Designing a minibinder for a Streptomyces SH3b domain

A tryptophan in a loop offers its broad aromatic ring at one site on an SH3b domain-containing protein from Streptomyces. That protein is our target, and the binder is a helical miniprotein of 70 residues. All structures and outcomes here are predictions, with no measured affinities behind them.

Target sequence: MLAGGTTAPAQAASEGAGASVSSAPSNQSVIVAVEGWTTALRSGDPVRSTYSSSGSVLWRTAYEGQSLHYYAKKTNQSGNVWYQLDSPRWGWIYCGNVAAPC

Starting binder: MDELERFAGKETYTAEELEEIQNLIGERLAARDQEAATEFARKVARLIREGDLEGLNRLFREKLEAFAAE

The two are predicted to dock like this:
Amino acid sequence: MLAGGTTAPAQAASEGAGASVSSAPSNQSVIVAVEGWTTALRSGDPVRSTYSSSGSVLWRTAYEGQSLHYYAKKTNQSGNVWYQLDSPRWGWIYCGNVAAPC
Amino acid sequence: MDELERFAGKETYTAEELEEIQNLIGERLAARDQEAATEFARKVARLIREGDLEGLNRLFREKLEAFAAE
């Protein structure tokens, strides 16, 4: 573990990098940059063009345990968390269909 | 075309605008070729990881212009 500044590089990067998300005072609907791997809970779970169950289905998970990589998440206006995937294919998947936190 | 006009003339986008633009672009790419949408998403993910906001703005403007030229 490096001694010294816990956030030494961060002080230069500053909070402004994310467009200051407007200091997120209301936070009603903000995509959060998160990254990680998770797995599909079932085959056939829809992966959609947006973070809503009304979004067009782009593709479906192939099998239980399929590895999925996400790079963002969003809590939509209904309070539902969705993960944005870039592997194996792009799309939004509802948190109830993956092993990631819901 | 009308969606592109909402964002015309801007050099930078707010976080909410970036969300909306990303979804618009992804949806249009996926309608043609899911692989293209996936490649775009991986570029976006990388730029976010690097904190490269200028790169994100440029990528989105380029894609919007490409769609407008079609």

The binder's second and third helices face the target's loop residue Trp90 and strand residues Tyr71 and Asp86. Each variant is built on and compared with the baseline, the best design so far. Substitutions carry forward only when a variant ranks better.

What do G26M and A41I do together?

Prediction: The variant ranks far worse. In helix 2, Met26 packs against the target's Trp90, which glycine only grazes. In helix 3, Ile41 keeps alanine's contacts with the target's Tyr71 and Trp90 but loses Asp86. Hydrogen bonds to the target's Tyr71 and Trp92 also disappear, suggesting that the combined bulk disturbs the fit.

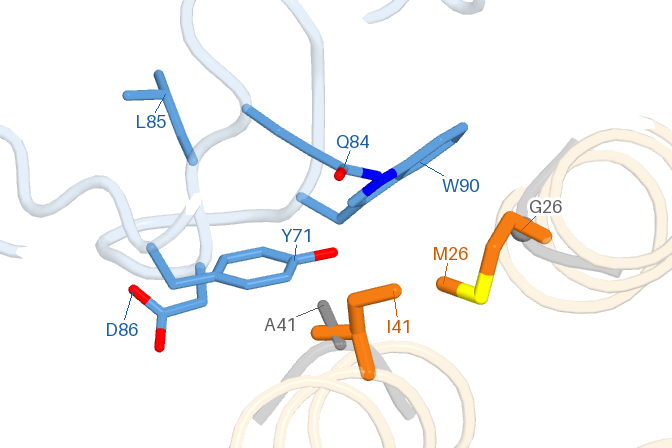
G26M and A41I near the target's Tyr71, Asp86 and Trp90, with old side chains gray, new ones orange and target residues blue. Only one of the repeated predictions is pictured each time, with dashes for its possible hydrogen bonds; a bond that most other predictions lack is treated as absent in the text.

How about A37S with A45P, both in helix 3?

Prediction: The modelled interaction gets much weaker. Position 37 largely lets go of the target's Trp90, although position 45 stays against Tyr71. The binder shifts and loses its hydrogen bonds to the Trp90 backbone. Proline disrupts helices, making it a plausible but unisolated cause.

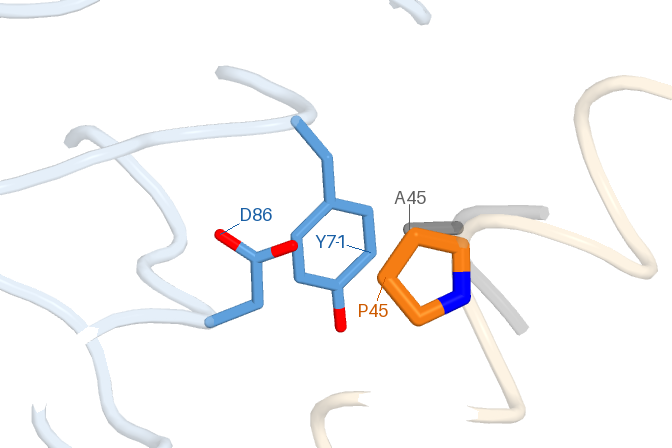
A45P beside the target's Tyr71 and Asp86.

What happens with G26A and A45R?

Prediction: This variant is predicted to bind better and becomes the baseline. Ala26 turns a glancing touch on the target's Trp90 into packing. Arg45 keeps the contact with the target's Tyr71, reaches Glu35 and forms a salt bridge with Asp86. A positive charge suits that acidic patch, and alanine favors helices more than glycine does, so either could contribute.

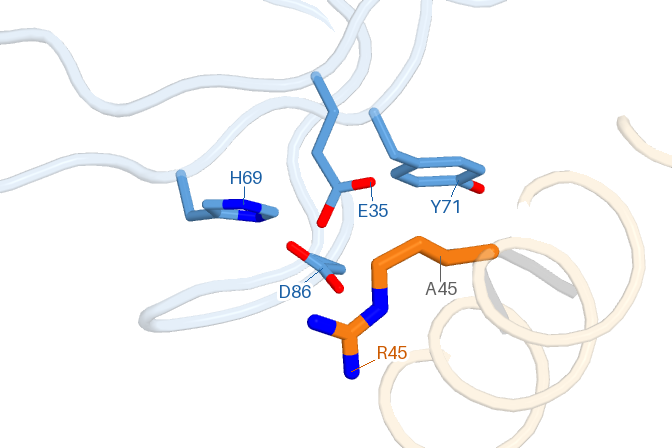
A45R among the target's Glu35, His69, Tyr71 and Asp86.

Does A30V in helix 2 make a difference?

Prediction: The ranking is essentially unchanged. Valine rests against the target's Leu58 and Trp90 just as alanine does, finding no new partner.

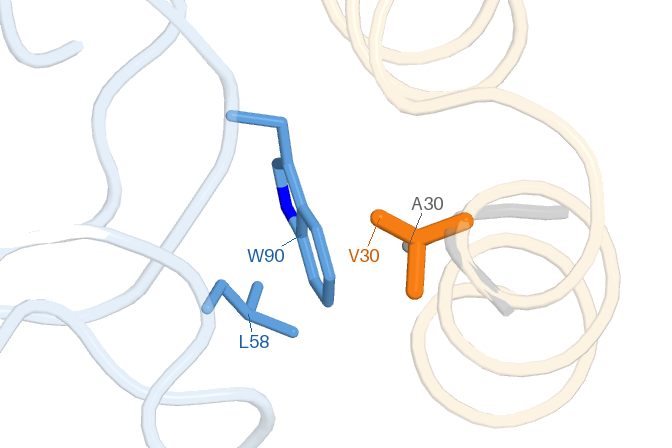
A30V beside the target's Leu58 and Trp90.

What about E19W in helix 2 with R42H in helix 3?

Prediction: The predicted effect is negative. Trp19 spreads over the target's Ile31, Ala33, Tyr71 and Ala72, giving up glutamate's salt bridge to Lys74 and hydrogen bond to the Ile31 backbone. His42 preserves arginine's contacts with the target's Asp86. The binder shifts, perhaps to accommodate tryptophan, but neither substitution can be blamed alone.

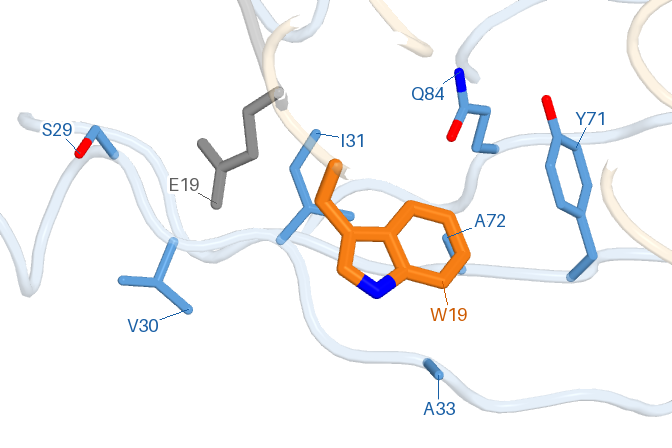
E19W near the target's Ile31, Ala33, Tyr71 and Ala72.

How does A41W fare?

Prediction: It ranks far worse. Ala41 lies against the target's Tyr71 and Trp90, whereas the tryptophan variant cannot be placed on the target with confidence. There is probably too little room for so large a ring.

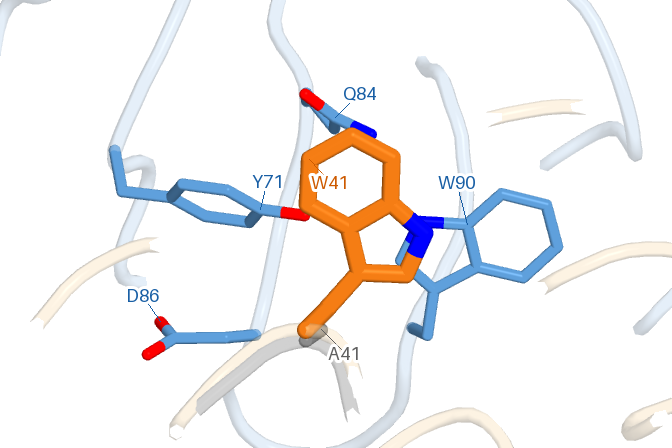
A41W, overlaid on the baseline pose, near the target's Tyr71 and Trp90.

What comes of pairing Q22H in helix 2 with R45M?

Prediction: The predicted effect is neutral. His22 keeps a hydrogen bond to the target's Tyr71, loses the one to Gln84 and packs against Ile31 and Tyr71. Met45 gives up the salt bridge to the target's Asp86 but reaches Val32. New packing may offset the lost polar contacts.

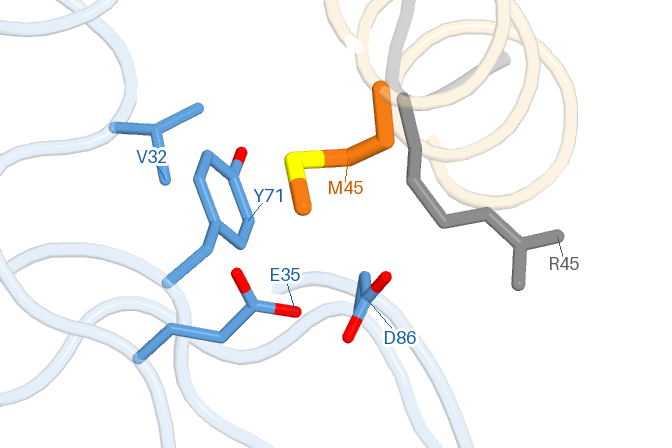
R45M near the target's Val32, Glu35, Tyr71 and Asp86, with the old binder overlaid on the new pose.

What does V44A do in helix 3?

Prediction: It is predicted to diminish binding. Val44 only brushes the target's Tyr71, and alanine makes no lasting contact. So small a change explains little, though valine may also support the binder's own packing.

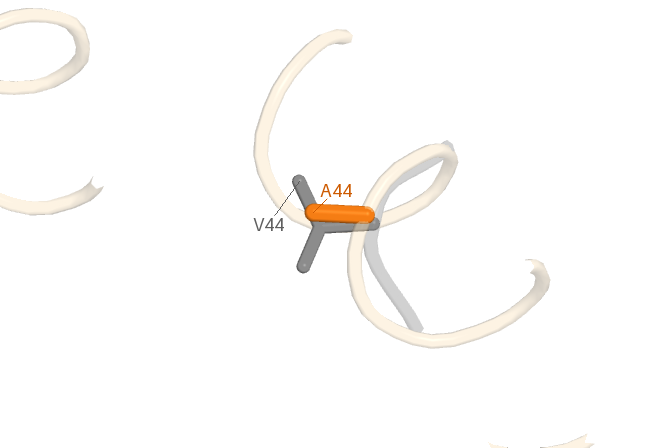
V44A, with the old binder overlaid on the new pose and no target residue close enough to draw.

And E27K in helix 2 with Q34E in helix 3?

Prediction: The modelled interaction stays about as strong. Lys27 still touches the target's Ser49 but lacks glutamate's hydrogen bond to it. Glu34, like glutamine, lies against the target's Arg89 and hydrogen bonds to the Trp90 backbone.

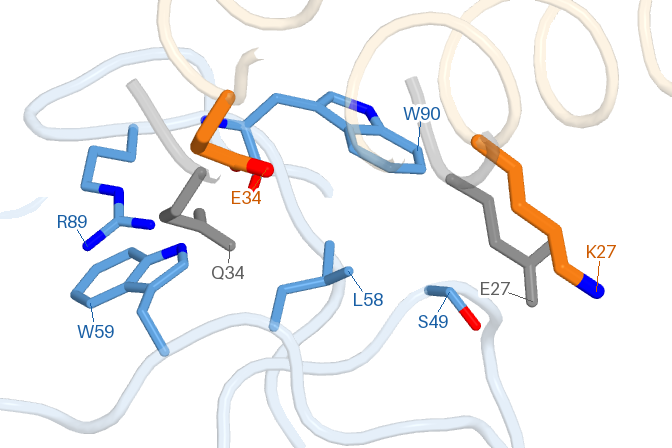
E27K and Q34E with the target's Ser49, Arg89 and Trp90.

What is the effect of E19L?

Prediction: It is predicted to boost binding and joins the baseline. Leucine gives up glutamate's salt bridge to the target's Lys74 and backbone hydrogen bond to Ile31, and lies along Ile31, Val32 and Ala33. This nonpolar loop appears to suit a medium-sized hydrophobic side chain. Nearby, the binder's Asn23 gains a hydrogen bond to the target's Gln84, while contacts with Ser49 are lost.

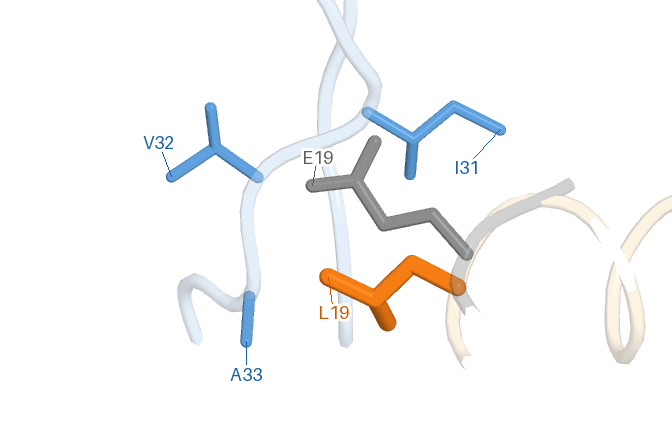
E19L beside the target's Ile31, Val32 and Ala33, with the old binder overlaid on the new pose.

Does R42Y change anything?

Prediction: The variant ranks about level. Arg42 hydrogen bonds to the target's backbone at Asp86 and Pro88, while tyrosine merely skims Asp86. Those bonds may count for little, or new packing between the binder's Val44 and the target's Tyr71 may compensate.

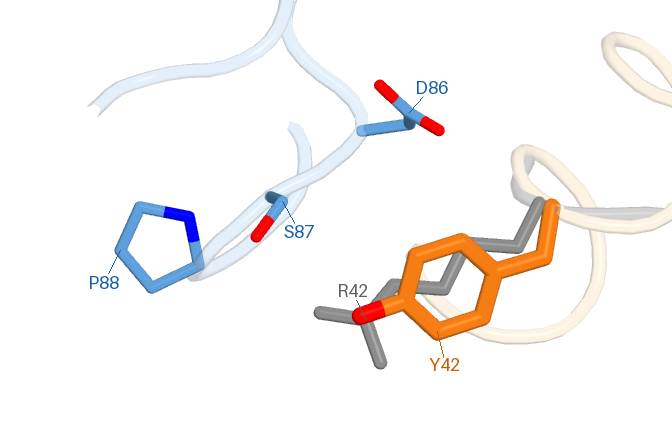
R42Y near the target's Asp86, Ser87 and Pro88.

How about L18Q in helix 2 with F60I in helix 4?

Prediction: The predicted effect is positive, and both substitutions enter the baseline. Neither position makes lasting contact with the target before or after, although the binder's Val44 now settles against the target's Tyr71. The helices may sit together differently, but the contacts do not establish a cause.

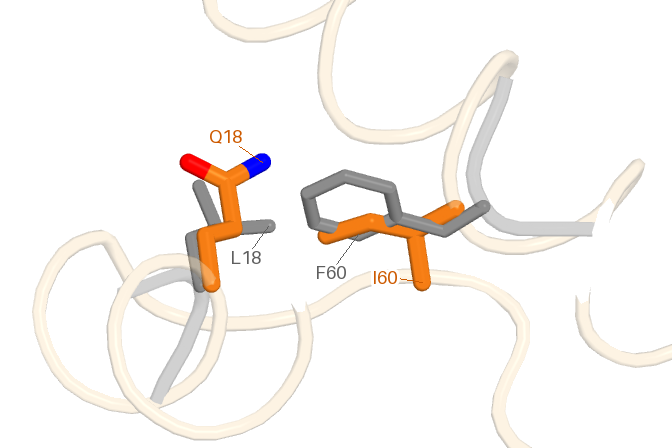
L18Q and F60I, with no target residue close enough to draw.

What follows from A30N and Q34D?

Prediction: The variant is predicted to bind far worse. Asn30 loses alanine's packing on the target's Trp90. Asp34 gains a salt bridge to the target's Arg89 but lacks glutamine's hydrogen bond to the Trp90 backbone. The binder shifts, drawing its Leu19 off the target's Val32 and Ala33. A poorer fit around Trp90, from either substitution, is a likely reason.

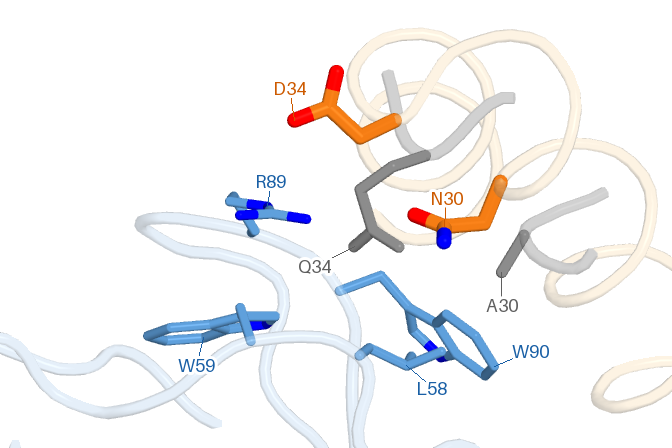
A30N and Q34D near the target's Leu58, Arg89 and Trp90.

What does N23S do in helix 2?

Prediction: Predicted binding holds steady. Serine keeps the hydrogen bond to the target's Trp92 but loses asparagine's bond to Gln84 and its packing on Ile31 and Trp92. A new hydrogen bond from the binder's Glu20 to the target's Tyr51 may help compensate.

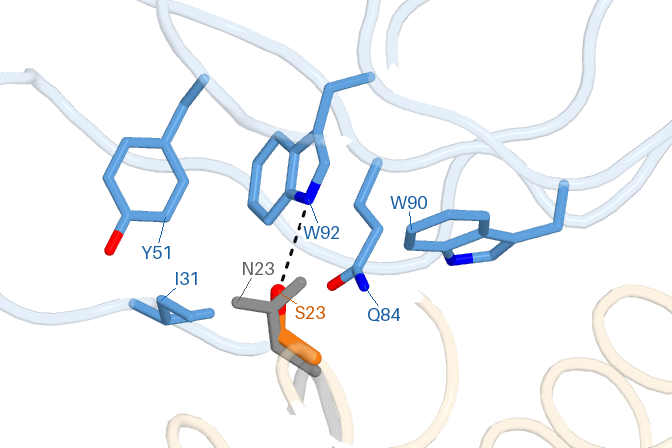
N23S near the target's Ile31, Tyr51, Gln84 and Trp92.

How does I48A in helix 3 fare?

Prediction: The modelled interaction gets far weaker. Ile48 only grazes the target's Ala33 and Tyr71, and alanine loses even that. The binder's Gln22 also loses its hold on the target's Tyr71 and Gln84, so isoleucine may support the interface indirectly.

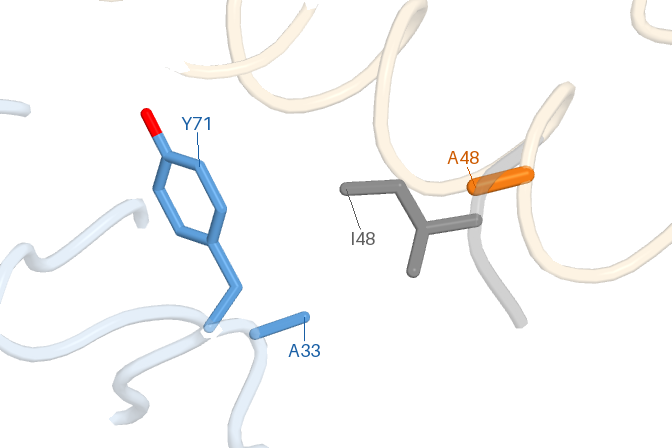
I48A near the target's Ala33 and Tyr71.

What if L19M accompanies N23S?

Prediction: The pair ranks about the same as the baseline. Met19 retains leucine's contacts with the target's Ile31 and Ala33, though not Val32, and Ser23 again bonds to the target's Trp92. Since N23S alone is neutral, methionine seems a fair substitute for leucine.

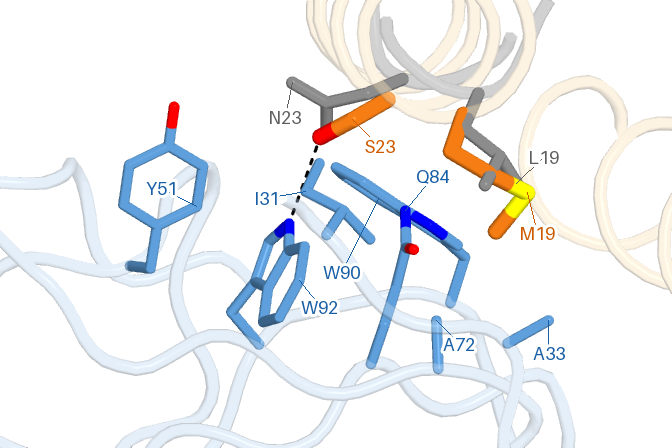
L19M and N23S with the target's Ile31, Ala33 and Trp92.

What happens with A30W?

Prediction: The variant is predicted to bind worse. Where alanine touches the target's Trp90, tryptophan also reaches Leu58, Trp59 and Arg89. But the binder shifts, and its Leu19 leaves the target's Val32 and Ala33 for Tyr51, Lys74 and Trp92. The local gain seems to cost a better fit elsewhere.

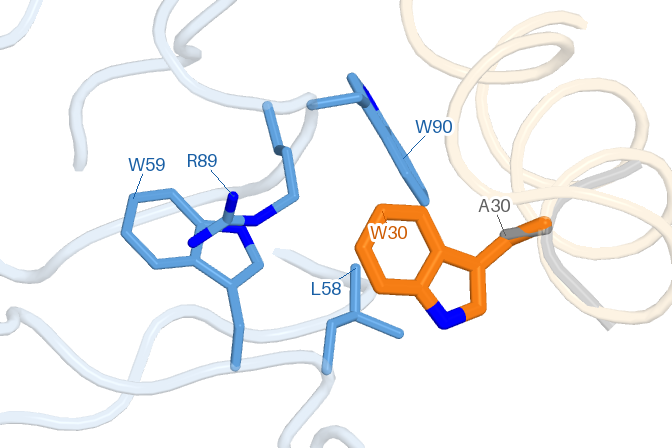
A30W near the target's Leu58, Trp59, Arg89 and Trp90, with the old binder overlaid on the new pose.

The best design overall carries L18Q, E19L, G26A, A45R and F60I. It ranks far better than the start, and its interface is predicted with confidence.

Final binder: MDELERFAGKETYTAEEQLEIQNLIAERLAARDQEAATEFARKVRRLIREGDLEGLNRLIREKLEAFAAE

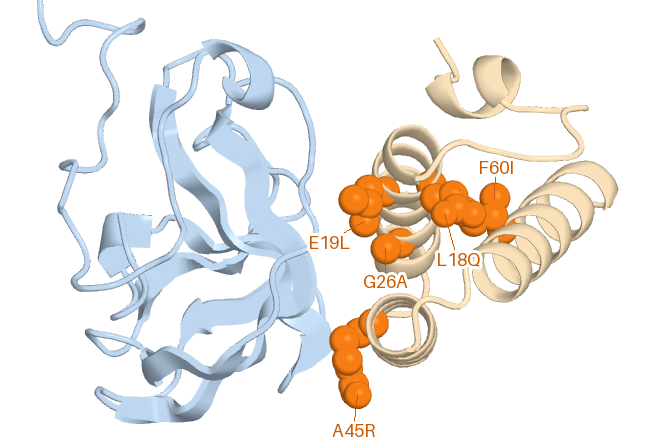
The final complex, with the target pale blue, the binder pale orange and side chains that differ from the start as orange spheres.

So what does this target want? The predictions favor small side chains around its Trp90, supplied by alanines at binder positions 26, 30, 37 and 41, with valine tolerated at 30. The binder's Gln34 and Thr38 hydrogen bond to that tryptophan's backbone, and glutamate appears acceptable at 34.

They also favor leucine or methionine at binder position 19, against the target's nonpolar loop, and hydrogen-bonding side chains at 22 and 23, facing the target's Tyr71, Gln84 and Trp92. Arginine at binder position 45 complements the target's Glu35 and Asp86, though Met45 paired with His22 ranks similarly. The binder's Val44 and Ile48 are worth keeping despite their modest contacts.

The predictions argue against tryptophan at binder positions 30 and 41 and alanine at 44 and 48. Proline in helix 3 and short polar residues at 30 and 34 also look risky, though that evidence comes only from paired substitutions.